# Editing a minibinder against an Actinotalea PRC-barrel protein

The starting design is a 65-residue helical minibinder. Its target is a PRC-barrel domain-containing protein from Actinotalea, and the sequence used may be a single domain of that protein.

Target sequence: MSADAFGDPVRAITLVREGMPVVDVHGQKLGKVKDVRLGDPDAVTGEGQEGVLDDDGPPASAASWLSRTGYVRIHKGLFGGDRWVSGDDVATVDDDETVHLAIDEGALVR

Starting binder: MLSEEERRRKIIKIIQVAIVITRANIRRYIMKNGLDGLGPEALIAIIIEAIPTAIKIVDEMMKKS

In silico complex, binder last:
């Protein structure tokens, strides 16, 4: 039973849940997961006009991209500001339920 | 001590993490420099740099257990 040696990478964002702590690629603590969306690569903006009702979405400059890839919304706590990261940039979720990103803090969407 | 099965899982996890880091770094490089800027030297450097970082992440994950 060696399927693990040949298995495709699982998208780690599927393991992300609200409340999990998030660290960047270097281990720097970023905050906690506030919201997770798994994304829809087939989404068409016209079909998603109902998404205009969601004031909690990512910044408009990245909304199309993040809607397709999925995203994790991170609450940093002390300053109240939120950050967004593409589902493609989630490297792994460990057994202690910590989310490890593949990018540094400076590459987060604000 | 790690069993042989645990060692294999660790190696597979390192590879999986390295792939994600490499993909993220390639995307960022292209966004910054354009696709025409992505030559063999840049690609090799991106891939090579991802490996130690992936090892570090996986090592930290295994120490928590």
């Amino acid at each position: 039973m060696s399927a693990d040696a040949f298995g495709d990478p699982v998208r780690a964002i599927t393991l992300v849940r609200e409340g999990m702590p998030v660290v960047d690629v270097h281990g720097q603590k970023l905050g906690k997961v506030k919201d997770v969306r798994l994304g829809d690569p087939d989404a068409v903006t016209g079909e998603g006009q109902e998404g205009v009702l969601d004031d909690d979405g990512p910044p408009a400059s990245a909304a199309s991209w993040l809607s397709r890839t999925g995203y994790v919304r991170i609450h940093k706590g002390l300053f109240g500001g939120d950050r967004w990261v593409s589902g493609d940039d989630v490297a792994t979720v460990d057994d202690d339920e910590t989310v490890h990103l593949a990018i540094d803090e400076g590459a987060l969407v604000r | 001590m790690l069993s042989e099965e645990e060692r294999r899982r660790k190696i597979i996890k390192i590879i999986q993490v390295a792939i994600v880091i490499t993909r993220a770094n390639i995307r960022r490089y292209i966004m910054k420099n354009g696709l025409d800027g992505l030559g063999p030297e840049a690609l090799i450097a991106i891939i090579i740099e991802a490996i130690p970082t992936a090892i570090k992440i996986v090592d930290e994950m295994m120490k928590k257990s």

All structures here are computed, as is every judgment that an edit raises, lowers or preserves binding; nothing is measured.

The binder sits on the target with two helices. On helix 1, K13 hydrogen-bonds to target T92, while V17 and V20 rest on the target's strand residues T92 and A91, respectively. I21 lies against target loop residues V25 and A102. R23 hydrogen-bonds to the backbone of target D88, and R27 leans on target W65 while forming a salt bridge with D89. On helix 2, I57 meets target H100, M61 covers target T92, D94 and H100, and K64 pairs with target D94 and touches D96.

Each candidate is made from the parent, the best design so far, and compared with it. Edited positions always belong to the binder.

## 1. I12->V/V20->I/I57->R

On helix 1, I12 has no lasting target contact and V20 rests on target A91. On helix 2, I57 lies against target H100. Under these edits, the interface is predicted to become far weaker.

No reliable pose emerges. The extra carbon at 20 could crowd the strand, or arginine could sit poorly at 57, but the effects cannot be separated. The parent stays.

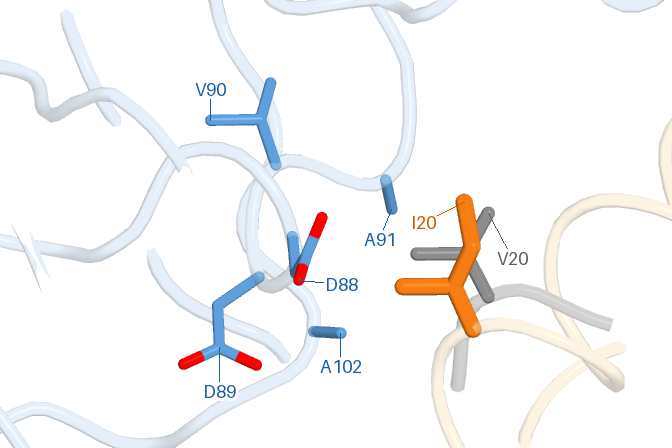
V20->I near target D89, A91 and A102, with the old side chain gray, the new one orange and target residues blue. Here and below, any dashes link polar atoms that lie close in one sampled model; some don't hold up in repeat predictions, and the text doesn't count them.

## 2. I21->Y

I21, on helix 1, sits against target V25 and A102. What this edit produces is much weaker predicted binding.

The model cannot place the binder with confidence. These target side chains are small and nonpolar, and a long aromatic ring with a hydroxyl probably fits them less well than isoleucine does. The edit is dropped.

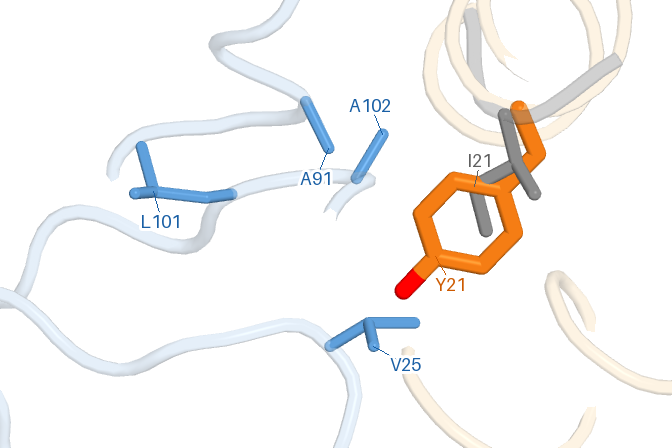
I21->Y beside target V25, A91, L101 and A102.

## 3. V17->S

V17, on helix 1, rests on target T92. In this model, serine appears to leave the binder far worse at binding.

The pose becomes uncertain. Although threonine can hydrogen-bond, it also offers a methyl group, and valine's nonpolar cover of that surface seems to matter more than a possible hydroxyl partner. V17 stays.

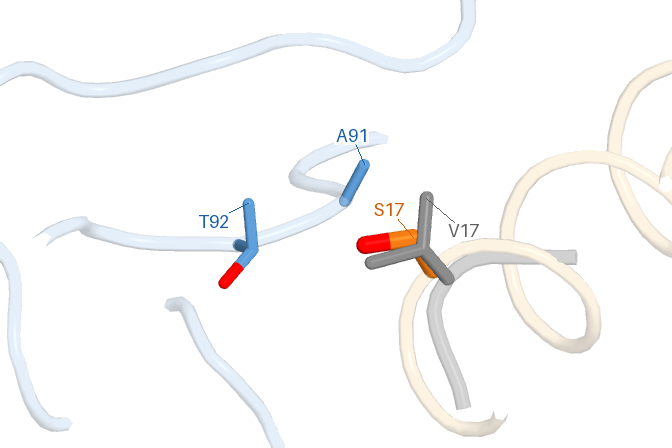
V17->S beside target A91 and T92.

## 4. I21->T

The parent's I21 spans target V25 and A102. With threonine here, the interface is expected to become far weaker.

Again there is no dependable pose. Threonine keeps the branching of isoleucine but is shorter and polar. Taken with tyrosine, this suggests a site that needs a medium-sized, fully nonpolar side chain. The parent is kept.

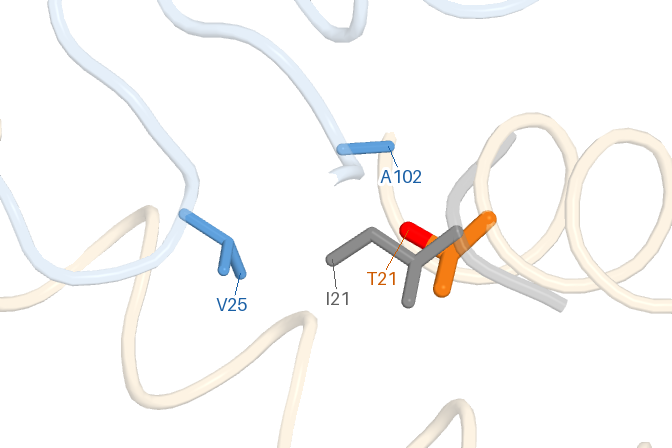
I21->T beside target V25 and A102.

## 5. I12->E/R23->S/R27->M

All three sit on helix 1. I12 makes no regular target contact, R23 bonds to the backbone of target D88, and R27 engages target W65 and D89. These edits produce much weaker predicted binding.

The binder shifts. E12 stays clear of the target, S23 grazes target V10, and M27 grazes D88. Binder R28 takes over the D89 salt bridge, and binder A24 and T53 reach target D88 and A102, but I21 loses target V25 and K64 loses D96. Removing two positive charges beside an acidic loop is a plausible cause, though no edit is isolated. None is kept.

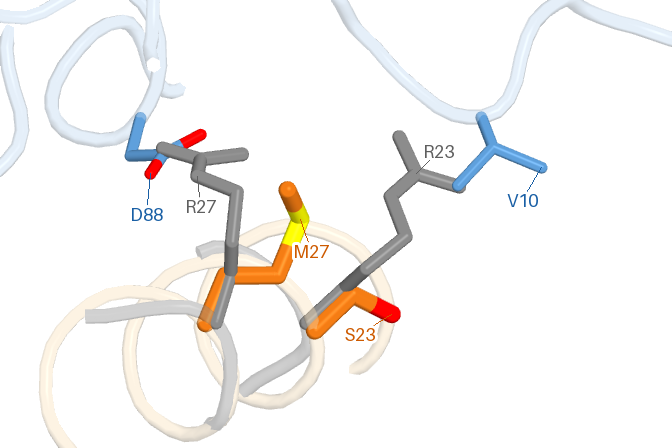
R27->M and R23->S near target V10 and D88, with the old binder laid onto the new pose.

## 6. R27->W

R27 lies on target W65 and pairs with D89. In the model, tryptophan leaves the binder far worse at binding.

W27 only brushes target D88, and the pose moves. Binder R28 picks up target D89, A24 meets D88, and K56 meets V25. Meanwhile binder V20, I21 and R23 lose their holds on target A91, V25 and the D88 backbone. Tryptophan offers surface but no charge, so the original salt bridge probably helps keep helix 1 in register. R27 stays.

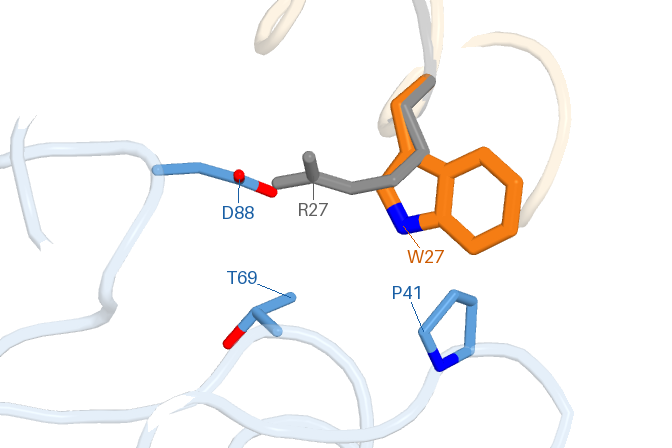
R27->W near target P41, T69 and D88, with the old binder laid onto the new pose.

## 7. K13->R/K56->R/I57->E

K13 on helix 1 hydrogen-bonds to target T92. On helix 2, K56 skims target H26 and I57 rests on H100. Under these edits, the computed interface becomes far weaker.

No trustworthy pose is found. Both arginines preserve charge, whereas glutamate brings a new charge to a nonpolar position on an already acidic target. That makes I57->E the natural suspect, without proving it. The parent stands.

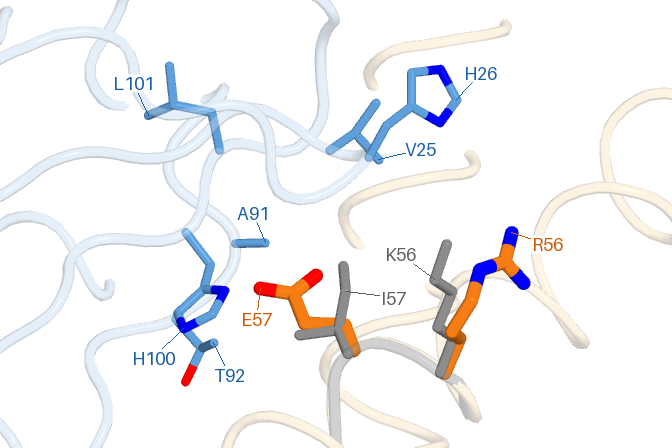
I57->E and K56->R near target V25, H26, T92 and H100, with the candidate laid onto the parent's pose.

## 8. R28->L

R28, on helix 1, makes only glancing contact with target I103 and A107. What this edit produces is tighter predicted binding.

L28 settles against both residues. They form a nonpolar patch between a target loop and helix, which leucine can probably cover without the cost of partly burying a charge. This candidate becomes the parent.

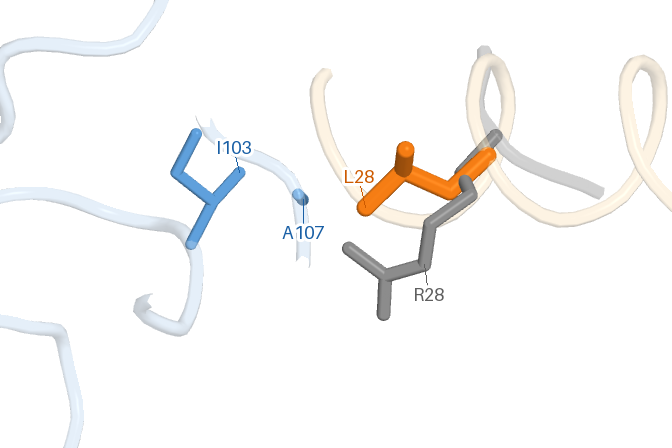
R28->L beside target I103 and A107.

## 9. R27->N

In the new parent, R27 still engages target W65 and D89. In this model, asparagine appears to leave the binder far worse at binding.

N27 holds no lasting target contact, and a new contact between binder A24 and target A102 does not compensate. Polarity alone seems insufficient: arginine has both the reach to lie along the tryptophan and the charge to pair with the aspartate. The edit is dropped.

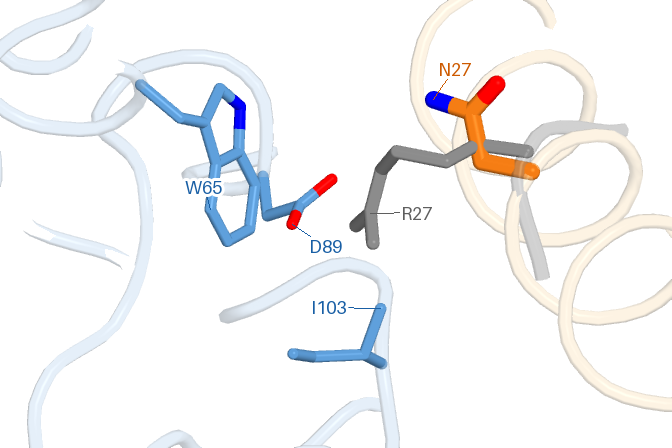
R27->N near target W65, D89 and I103.

## 10. A24->V

A24, on helix 1, lightly touches target D89, A102 and I103. Under this edit, the interface is predicted to become far weaker.

V24 presses on those same residues, but binder I21 loses target V25. The added bulk may act as a wedge, lifting a more valuable contact away. Valine is also less favorable in a helix than alanine. A24 stays.

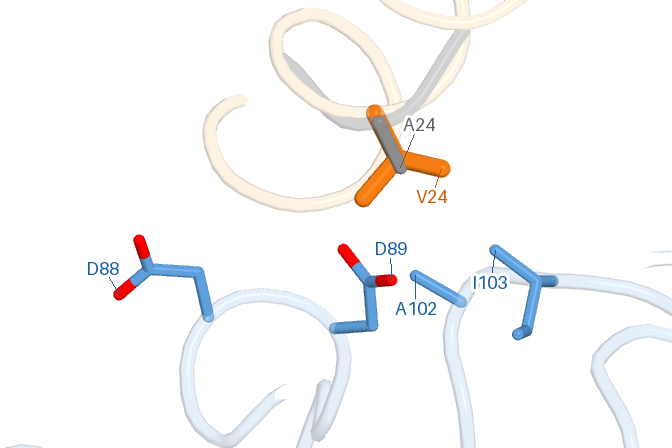
A24->V among target D88, D89, A102 and I103.

## 11. A24->S/R27->A/K56->R

A24 skims target D89, A102 and I103, R27 holds target W65 and D89, and K56 on helix 2 grazes target H26. Together, the edits produce much weaker modelled binding.

S24 hydrogen-bonds to target D89, R56 bonds to the backbone of target V25, and binder R23 rests on target D88. A27, however, is out of contact. Losing R27 could explain the result, given the single edits there, though the other two edits may contribute. The parent is unchanged.

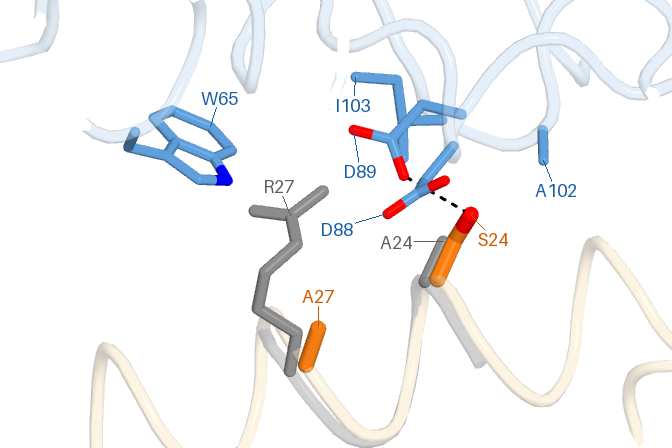
A24->S and R27->A near target W65, D89, A102 and I103.

## 12. E4->P/M61->I/K63->A

Neither E4 on helix 1 nor K63 on helix 2 holds a target contact. M61, on helix 2, lies on target T92 and D94 in this parent. In the model, these edits leave the binder better at binding.

I61 rests on target D94 and H100, while P4 and A63 remain off the interface. The less flexible isoleucine may seat better on the strands, but proline near a helix start and alanine within a helix could also steady the binder. Credit belongs to the set, and all three carry forward in the new parent.

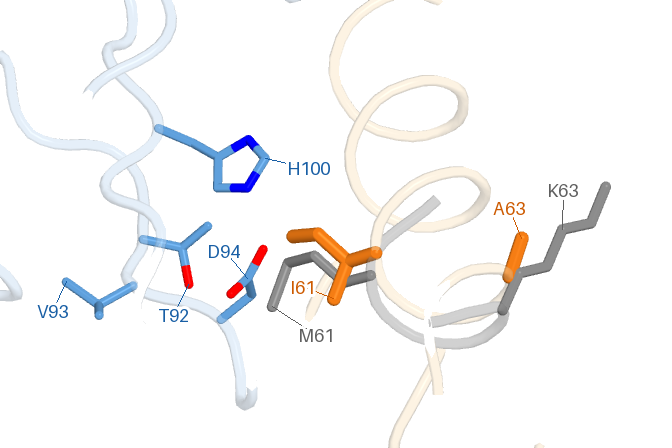
M61->I and K63->A, shown with target T92, V93, D94 and H100.

## 13. I57->V

I57, on helix 2, now only grazes target V25, T92 and H100. Under this edit, the predicted interface becomes neither stronger nor weaker.

V57 sits against target V25. The position apparently tolerates one carbon fewer when the side chain stays branched and nonpolar. With no clear gain, I57 is kept.

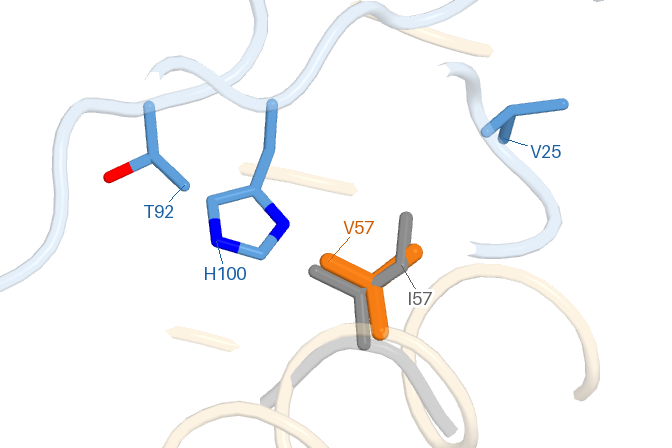
I57->V near target V25, T92 and H100.

## 14. K13->A

K13, on helix 1, donates a hydrogen bond to target T92. What this edit produces is essentially unaltered predicted binding.

A13 no longer reaches the target. The bond seems to add little, perhaps because water serves a flexible lysine about as well as threonine does. The parent stays.

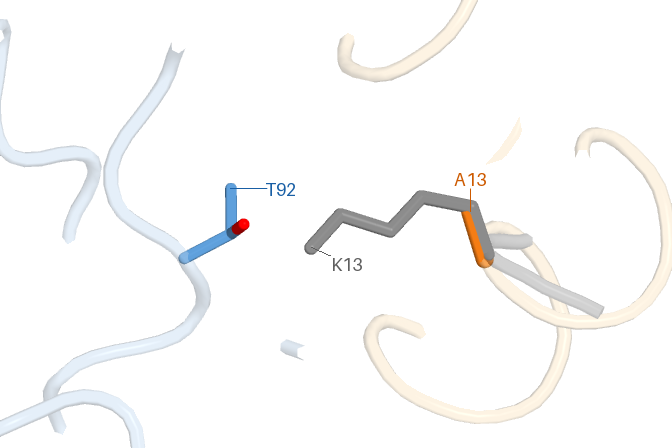
K13->A beside target T92.

## 15. I61->A

I61, on helix 2, covers target D94 and H100. In this model, alanine appears to leave the binder worse at binding.

A61 keeps target D94 but not H100, and binder K64 loses its salt bridge to D94. A larger nonpolar side chain likely supports this end of the interface, including the neighboring charge pair. I61 is retained.

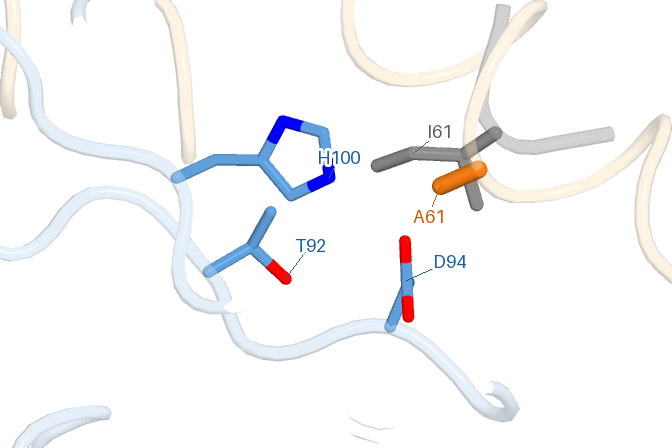
I61->A near target T92, D94 and H100.

## 16. E5->K/K13->L/V20->A

On helix 1, E5 has no regular target contact, K13 bonds to target T92, and V20 rests on target D89 and A91. Under these edits, the interface is expected to stay about as strong.

K5 remains free, L13 brushes target T92, and A20 keeps A91. Binder R9 gains a salt bridge to target D95, V17 reaches A91 and R23 meets D88, while K64 loses D96. These gains may offset the smaller side chain at 20. The parent is not replaced.

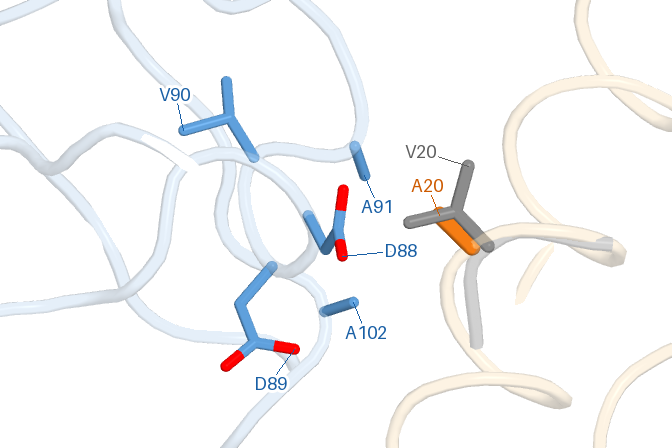
V20->A near target D89, V90, A91 and A102.

## 17. Q16->L/V20->A/A24->Y

On helix 1, Q16 lies against target P9, V20 rests on target D89 and A91, and A24 skims target D89, A102 and I103. These edits produce much weaker predicted binding.

L16 grazes target D8, P9 and V10, and A20 keeps A91. Y24 covers target I103 and A107, while binder L28 loses A107. Binder K13, V17 and R23 gain target D8, A91 and D88, respectively, and K64 loses D96. Since A20 is tolerated in candidate 16, tyrosine crowding L28 is a likely cause, although L16 cannot be excluded. The edits are dropped.

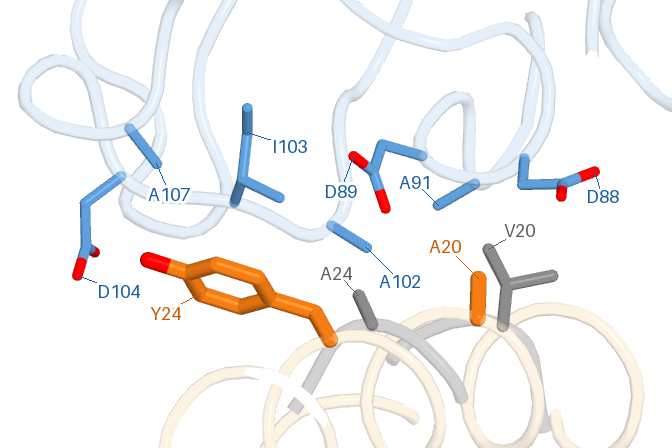
V20->A and A24->Y near target D89, A91, A102, I103 and A107.

## 18. Q16->N

Q16, on helix 1, rests on target P9. In this model, asparagine appears to leave the binder no better or worse at binding.

The shorter N16 loses its hold on the target, and binder K64 parts from target D96. Both contacts therefore look peripheral. The parent stays.

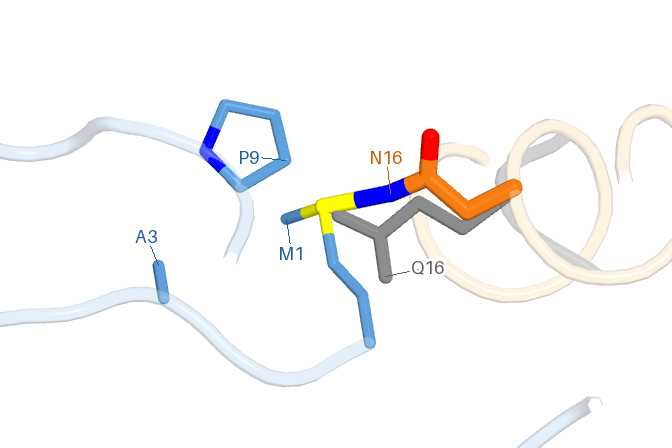
Q16->N near target M1, A3 and P9.

## The best design

Candidate 12 is the best overall, carrying E4->P/R28->L/M61->I/K63->A relative to the start. It is predicted to bind far better than the starting design, with a confidently modelled interface.

Final binder: MLSPEERRRKIIKIIQVAIVITRANIRLYIMKNGLDGLGPEALIAIIIEAIPTAIKIVDEIMAKS

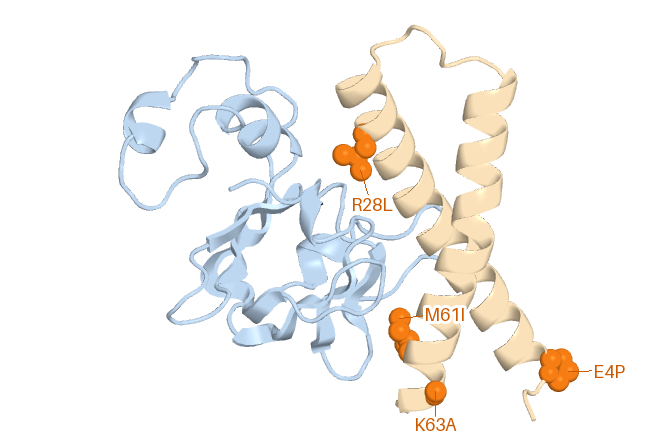
The whole final complex, with the target pale blue, the binder pale orange and side chains that differ from the start as orange spheres.

## What this target wants

The predictions favor a nonpolar stripe along binder helix 1: valine at 17 on target T92, isoleucine at 21 on target V25 and A102, and leucine at 28 on target I103 and A107. Beside it, they favor arginine at 27, reaching target W65 and D89, and a small alanine at 24. On helix 2, they favor a substantial nonpolar residue such as isoleucine at 61, over target D94 and H100, next to the salt bridge from binder K64.

Binder positions 13 and 16 look more forgiving. Position 57 accepts isoleucine or valine, and 20 accepts alanine in at least one combination.

The predictions argue against polar or oversized residues at 21, serine at 17, added bulk at 24, alanine at 61 and neutral replacements for R27. Charge at 57 is also suspect, though it is only tested alongside other edits. New contacts are favored where they leave the existing anchors seated.